# Designing an antibody against a MurR/RpiR family regulator

The starting design is an antibody Fv that sits across a largely helical patch of its target, a DNA-binding MurR/RpiR family transcriptional regulator from Rhizobiaceae. Every structure and binding outcome described here comes from a computer model, with nothing measured.

Target: MDAHSSQTTNGYPVEPPDSVEGLKALVVSRRLEFPERMRQIGMYAFQHPHQMAFMTIQEIARATGTSASSVHRFAKTFGFDDYTALRRVFQKHIALTARENDGRA

Starting design: VH: QVQLVQSGAEVKKPGSSVKVSCKASGGTFGDYVISWVRQAPGQGLEWMGGIVADFDASNYAQKFQGRVTITADESSAYMELSSLRSEDTAVYYCATDSGLDVGTGMHYWGQGTLVTVSS VL: DIQMTQSPSTLSASVGDRVTITCRASQNIGNGLAWYQQKPGKAPNLLIYKASTLHTGVPSRFSGSGSGTEFTLTISSLQPDDLATYYCQQLIYRFTFGQGTKVEVK

Numbering runs sequentially along each chain. Antibody residues are marked heavy or light, and unmarked residues belong to the target.

Heavy CDR2 covers the helices, with heavy Phe55 against Val27, Phe34, Arg39, Gly42 and Phe46. Heavy Asp31 and Asp54 form salt bridges with Arg39, and heavy Asp97 forms one with Arg30. The light chain reaches Tyr12, Ala25 and Ser29. Each mutant is compared with the parent sequence, meaning the best design up to that point.

## 1. Heavy 50, 55 and 58

What follows from changing heavy glycine 50 to leucine, phenylalanine 55 to glutamate and serine 58 to aspartate? The phenylalanine fills the helical patch, the glycine grazes Val28, and the serine grazes Lys24 and Val28.

Prediction: The mutant scores far below the parent sequence, and the model cannot place it confidently. A carboxylate probably suits the mostly nonpolar patch poorly, and leucine may crowd the space the glycine leaves, but the effects cannot be separated.

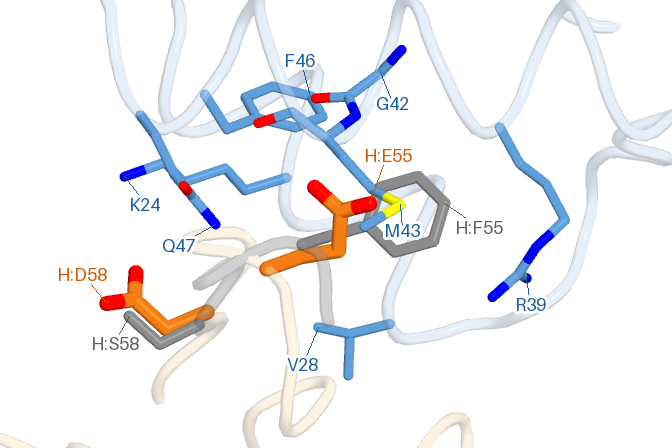
Heavy Glu55 and Asp58 overlaid on the parent pose near Lys24, Val28 and Phe46, with old side chains gray, new ones orange and target residues blue. These views use one predicted model apiece and draw its polar contacts as dashes; the text counts only contacts that most of the models share.

## 2. Heavy 55, 56 and 100

How does the design fare with heavy phenylalanine 55 to leucine, aspartate 56 to proline and leucine 100 to lysine? Beside the well-packed phenylalanine, the aspartate only brushes Lys24 and Gln47, and the leucine has no lasting contact.

Prediction: It scores above the parent sequence and replaces it. Heavy Leu55 lies against Gly42, Met43 and Phe46 and makes a backbone hydrogen bond with Gln47. Heavy Pro56 makes only slight contact, and heavy Lys100 nothing steady. The gain comes despite the loss of heavy Asp31's salt bridge and some packing on Val27. Leucine may fit the helix better, or proline may steady the loop.

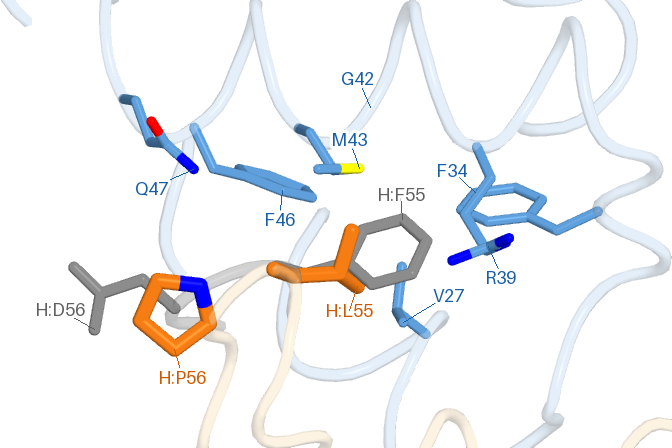
Heavy Phe55 to Leu and Asp56 to Pro, with Gly42, Met43, Phe46 and Gln47.

## 3. Heavy 32, 55 and 103

Now change heavy tyrosine 32 to glutamate, leucine 55 to histidine and glycine 103 to threonine. The tyrosine has no steady partner, the leucine rests on Gly42, Met43 and Phe46, and the glycine skims Arg30. What happens?

Prediction: No reliable pose emerges, and the mutant scores far below the parent sequence. Like glutamate earlier, histidine brings polar atoms to a greasy surface. That is a plausible cause, though either other change could contribute.

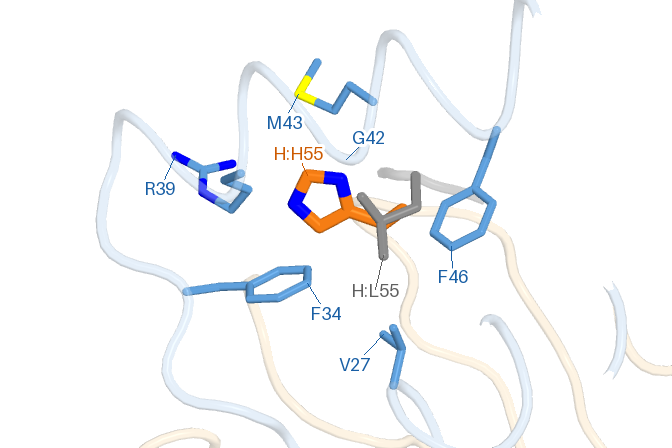
Heavy Leu55 to His overlaid on the parent pose, with Phe34, Gly42, Met43 and Phe46.

## 4. Heavy 101, light 94 and 95

What is the effect of heavy aspartate 101 to proline, light arginine 94 to glycine and light phenylalanine 95 to tyrosine? Only the phenylalanine has a steady contact, with Ser29.

Prediction: The mutant scores level with the parent sequence, which stays. Light Tyr95 hydrogen-bonds to the backbone of Val28, heavy Pro101 grazes Glu33, and light Gly94 remains out of contact. Light Tyr93 shifts from Ala25 to Arg31. These look like even exchanges.

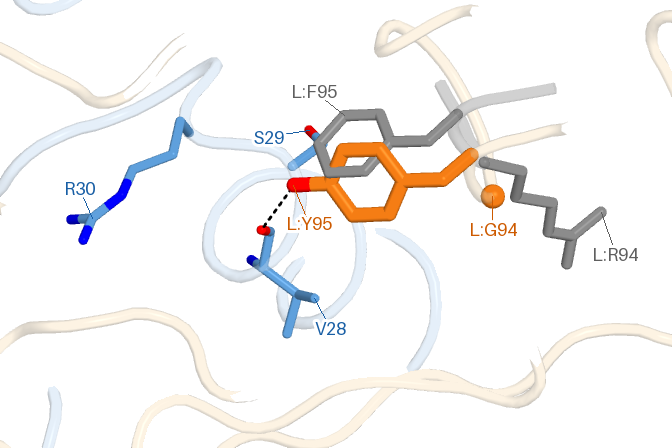
Light Phe95 to Tyr and Arg94 to Gly, with Val28, Ser29 and Arg30.

## 5. Heavy 55 and 58, light 28

Suppose we change heavy leucine 55 to phenylalanine, heavy serine 58 to arginine and light asparagine 28 to histidine. The leucine packs on the helix, the serine brushes Lys24 and Val28, and the asparagine no longer has a steady partner. How does this compare?

Prediction: It scores far below the parent sequence, without a dependable pose. Phenylalanine fits in the starting design, so suspicion falls more on heavy Arg58, a long positive side chain near Lys24. Phenylalanine might also fit differently beside heavy Pro56.

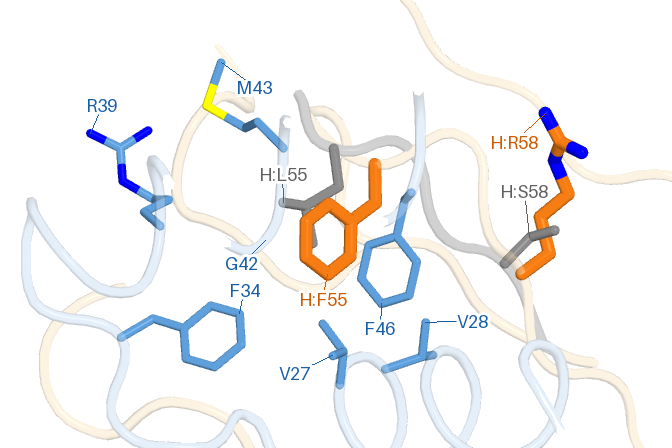
Heavy Leu55 to Phe and Ser58 to Arg overlaid on the parent pose, with Val27, Val28 and Phe46.

## 6. Heavy 50 and 102, light 31

What comes of heavy glycine 50 to leucine, heavy valine 102 to alanine and light asparagine 31 to tyrosine? The glycine lies just within reach of Val28, the valine packs against Asn10, Arg30 and Glu33, and the asparagine has no stable contact.

Prediction: The model finds no convincing placement, and the mutant scores far below the parent sequence. Both mutants with heavy Leu50 have now lost their pose, suggesting little room there. Alanine also offers Arg30 less surface than valine does.

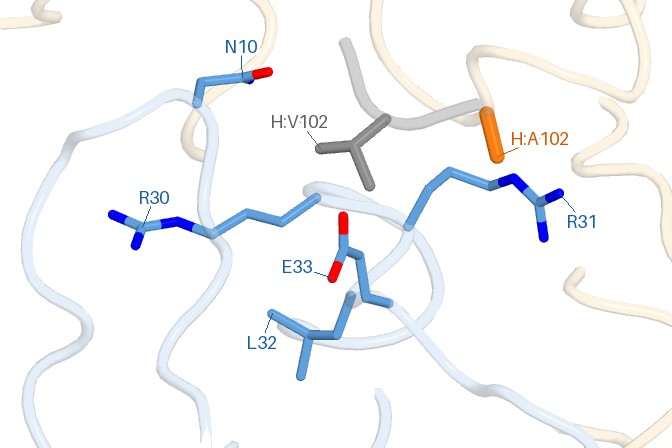
Heavy Val102 to Ala overlaid on the parent pose, with Asn10, Arg30 and Glu33.

## 7. Heavy 97 and 102, light 95

Where do heavy aspartate 97 to isoleucine, heavy valine 102 to proline and light phenylalanine 95 to lysine leave the design? In this parent the aspartate has no steady partner, the valine touches Asn10, Arg30 and Glu33, and the phenylalanine rests on Ser29.

Prediction: This mutant scores below the parent sequence. Heavy Pro102 keeps only Arg30, and heavy Ile97 finds no partner. Light Lys95 packs on Ser29 and hydrogen-bonds to its backbone. Reduced packing, or added positive charge near an arginine-rich loop, may outweigh that bond.

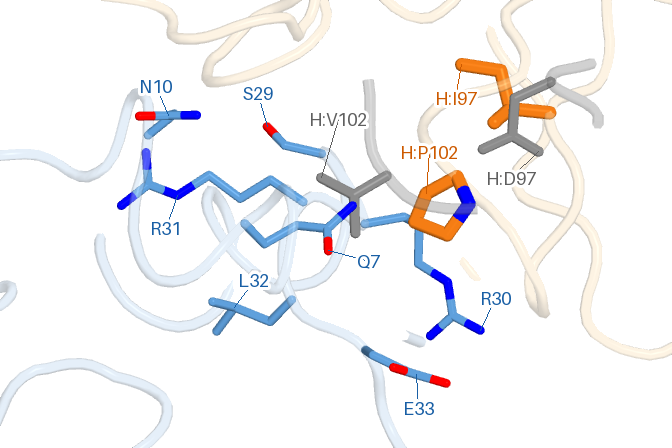
Heavy Val102 to Pro and Asp97 to Ile, with Asn10, Arg30 and Glu33.

## 8. Heavy 58, light 92 and 93

Consider heavy serine 58 to threonine, light isoleucine 92 to tyrosine and light tyrosine 93 to asparagine. The serine grazes Lys24 and Val28, the isoleucine packs on Tyr12, and the tyrosine packs on Ala25. What is the result?

Prediction: Scoring above the parent sequence, this mutant becomes the new parent. Light Tyr92 lies against Arg31 and makes a backbone hydrogen bond with it, while heavy Thr58 and light Asn93 make only glancing contacts. Heavy Asp31 regains Arg39, and heavy Ala57 regains Val27. Aromatic rings pack well against arginine, making light Tyr92 a likely contributor, though it is not isolated here.

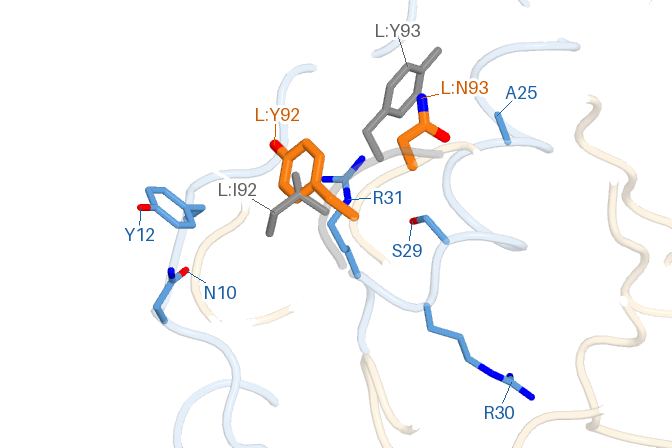
Light Ile92 to Tyr and Tyr93 to Asn, with Tyr12, Ala25 and Arg31.

## 9. Light 32

Light glycine 32, in CDR1, has no steady contact with the target. What does changing it to leucine do?

Prediction: The mutant scores far above the parent sequence and is carried forward. Light Leu32 packs against Tyr12 and Arg31, apparently filling a gap beside the ring and the arginine's hydrocarbon stem. Heavy Val102 now reaches Tyr12, light Asn31 hydrogen-bonds to it, and light Phe95 gains Val28 as heavy Val33 loses it. With only one change, the predicted gain belongs to this leucine.

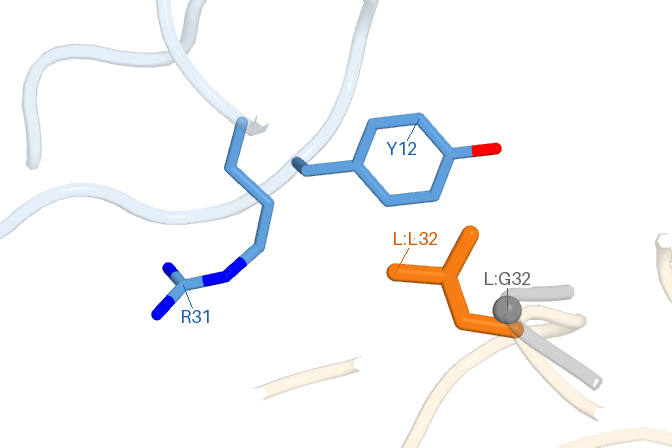
Light Gly32 to Leu, with Tyr12 and Arg31.

## 10. Heavy 59, 100 and 102

How do heavy asparagine 59 to methionine, lysine 100 to tyrosine and valine 102 to aspartate play out? The asparagine packs on Ala25 and Val28, the lysine skims Arg30, and the valine contacts Tyr12, Arg30 and Arg31.

Prediction: The combination scores far below the parent sequence. Heavy Met59 keeps the same partners, and heavy Tyr100 adds packing and hydrogen bonds at Glu33 and Phe34. Heavy Asp102, however, holds no steady contact, and light Asn31's bond to Tyr12 and heavy Asp31's salt bridge disappear. Despite the nearby arginines, heavy position 102 seems to need nonpolar bulk more than negative charge.

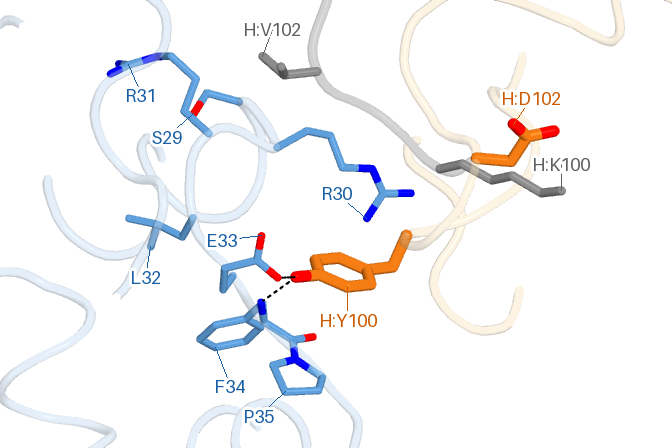
Heavy Lys100 to Tyr and Val102 to Asp, with Arg30, Arg31, Glu33 and Phe34.

## 11. Heavy 32 and 97, light 92

What should we expect from heavy tyrosine 32 to valine, heavy aspartate 97 to phenylalanine and light tyrosine 92 to proline? The heavy tyrosine grazes Arg30, the aspartate again forms a salt bridge with Arg30, and the light tyrosine holds Arg31.

Prediction: It scores far below the parent sequence. Heavy Val32 still grazes Arg30, but heavy Phe97 loses the salt bridge and light Pro92 only brushes Ser29 and Arg31. Light Leu32 loses Arg31, contacts with Tyr12 thin out, and heavy Lys100 approaches the like-charged Arg39. Loosening the hold on both loop arginines probably explains the drop.

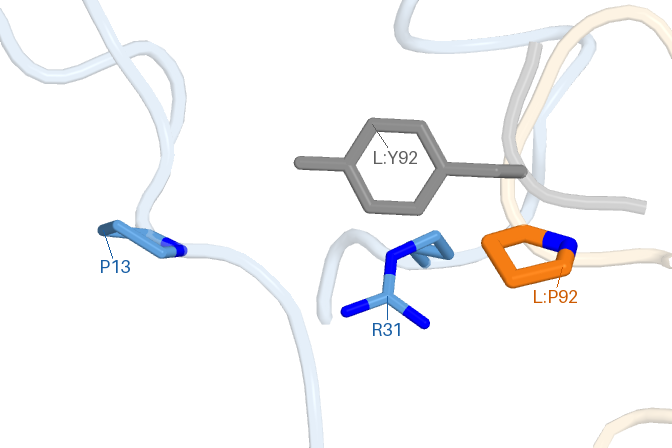
Light Tyr92 to Pro, with Pro13 and Arg31.

## 12. Light 92

Light tyrosine 92 packs on Arg31 and makes a backbone hydrogen bond with it. How does changing it to phenylalanine affect the design?

Prediction: The two score about equally, so the parent sequence remains. Light Phe92 keeps both interactions and adds packing on Pro13. The hydroxyl appears dispensable.

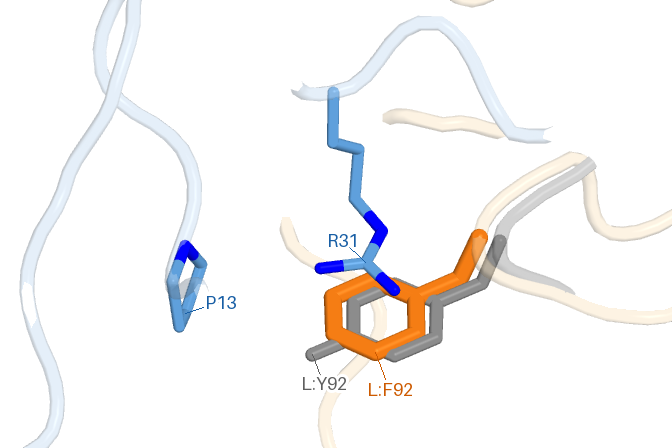
Light Tyr92 to Phe, with Pro13 and Arg31.

## 13. Light 31, 91 and 92

What about light asparagine 31 to aspartate, leucine 91 to isoleucine and tyrosine 92 to phenylalanine? The asparagine hydrogen-bonds to Tyr12, the leucine grazes Ser29, and the tyrosine lies on Arg31.

Prediction: The mutant scores neither above nor below the parent sequence and is set aside. Light Asp31 keeps the hydrogen bond and packs on Tyr12, light Ile91 still grazes Ser29, and light Phe92 behaves as before. Similar shapes seem to preserve the fit.

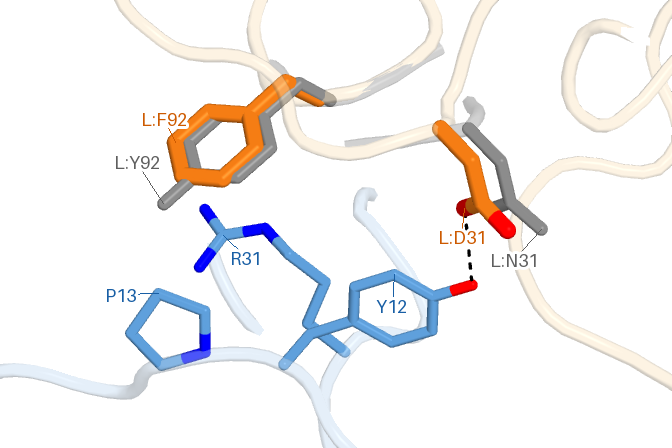
Light Tyr92 to Phe and Asn31 to Asp, with Tyr12, Pro13 and Arg31.

## 14. Heavy 102

Heavy valine 102 sits against Tyr12, Arg30 and Arg31. What happens on changing it to isoleucine?

Prediction: It scores on a par with the parent sequence, which is kept. Heavy Ile102 retains those partners and also reaches Asn10. Valine apparently supplies enough branched, nonpolar surface already.

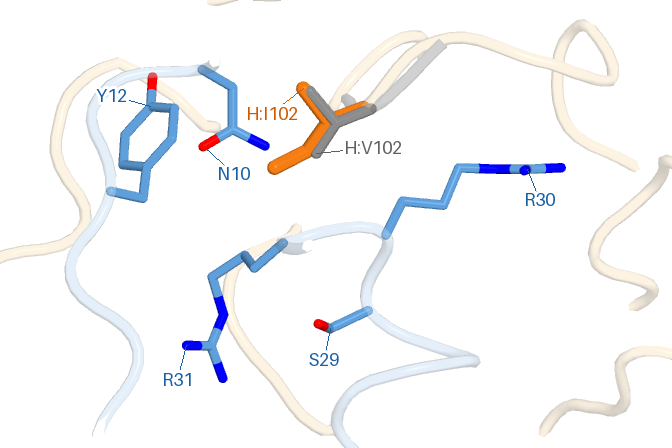
Heavy Val102 to Ile, with Asn10, Tyr12, Arg30 and Arg31.

## 15. Light 31

Light asparagine 31 hydrogen-bonds to Tyr12. What follows from changing it to serine?

Prediction: Mutant and parent sequence score much alike, and the parent stands. Light Ser31 only brushes Tyr12, so the lost hydrogen bond seems to add little to predicted binding.

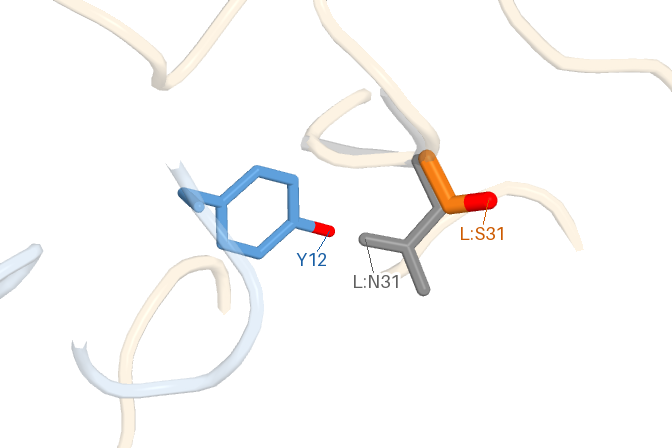
Light Asn31 to Ser, with Tyr12.

## 16. Heavy 57 and 58, light 93

Take heavy alanine 57 to tyrosine, heavy threonine 58 to glutamate and light asparagine 93 to methionine. The alanine packs on Lys24, Val27 and Phe46. The threonine skims Lys24, Ala25 and Val28, and the asparagine skims Ala25 and Arg31. How does the mutant fare?

Prediction: It scores far below the parent sequence despite several new contacts. Heavy Tyr57 reaches Phe34 and hydrogen-bonds to the backbone of Gly42, heavy Glu58 forms a salt bridge with Lys24, and light Met93 packs on Ala25 and Leu26. Meanwhile, heavy Leu55 loses Gly42, Phe46 and Gln47. The bulky tyrosine probably displaces it from the patch.

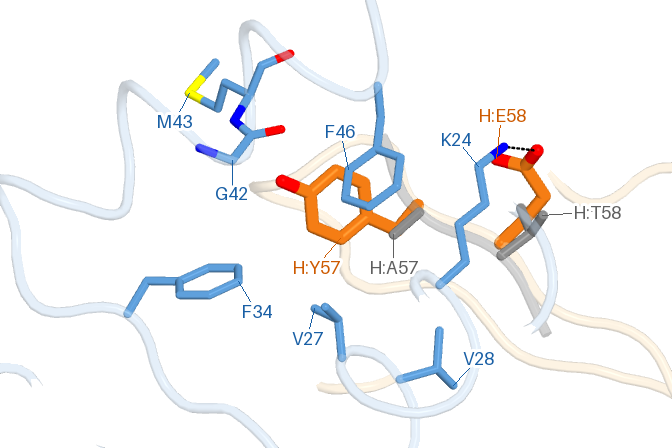
Heavy Ala57 to Tyr and Thr58 to Glu, with Lys24, Phe34, Gly42 and Phe46.

## 17. Heavy 100

Heavy lysine 100 makes only slight contact with Arg30. What does changing it to glycine do?

Prediction: The mutant scores about the same as the parent sequence and is not adopted. Heavy Gly100 still skims Arg30, suggesting that the lysine side chain contributes little here.

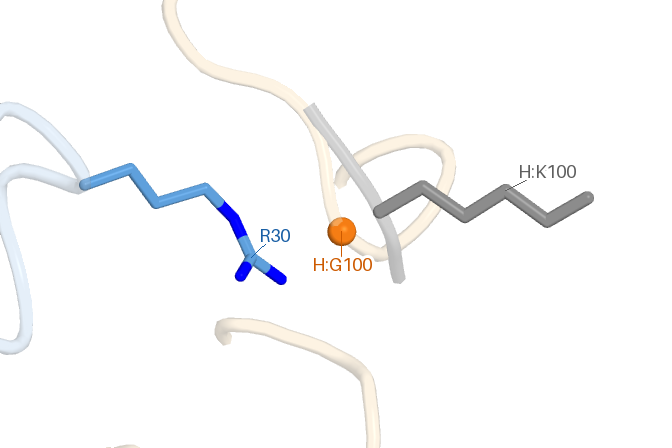
Heavy Lys100 to Gly, with Arg30.

## What this target wants

The best design is mutant 9, which scores far above the start and has a confidently predicted interface. It carries heavy Leu55, Pro56, Thr58 and Lys100 with light Leu32, Tyr92 and Asn93.

Final design: VH: QVQLVQSGAEVKKPGSSVKVSCKASGGTFGDYVISWVRQAPGQGLEWMGGIVADLPATNYAQKFQGRVTITADESSAYMELSSLRSEDTAVYYCATDSGKDVGTGMHYWGQGTLVTVSS VL: DIQMTQSPSTLSASVGDRVTITCRASQNIGNLLAWYQQKPGKAPNLLIYKASTLHTGVPSRFSGSGSGTEFTLTISSLQPDDLATYYCQQLYNRFTFGQGTKVEVK

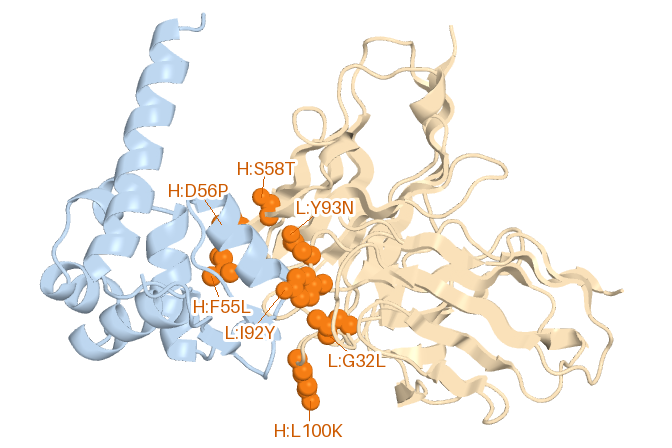
The final complex, with the target pale blue, the antibody pale orange and side chains that differ from the start as orange spheres.

The predictions favor nonpolar packing at two sites. On the patch formed by Val27, Phe34, Gly42, Met43 and Phe46, they favor a hydrophobic residue such as leucine at heavy 55, with a small neighbor at heavy 57. Around Tyr12, Arg30 and Arg31, they favor leucine at light 32, the clearest single gain, together with an aromatic ring at light 92 and valine or isoleucine at heavy 102. Heavy Asp31, Asp54 and Asp97 complete the modelled interface by pairing with Arg39 and Arg30, while light 31 and heavy 100 tolerate smaller side chains.

The predictions disfavor polar residues at heavy 55, bulk at heavy 50 or 57, charge at heavy 58, proline at light 92, and the loss of heavy Asp97 or the branched side chain at heavy 102. These warnings come from combined changes, so each is an inference. In those mutants, extra hydrogen bonds and salt bridges do not make up for disturbed packing.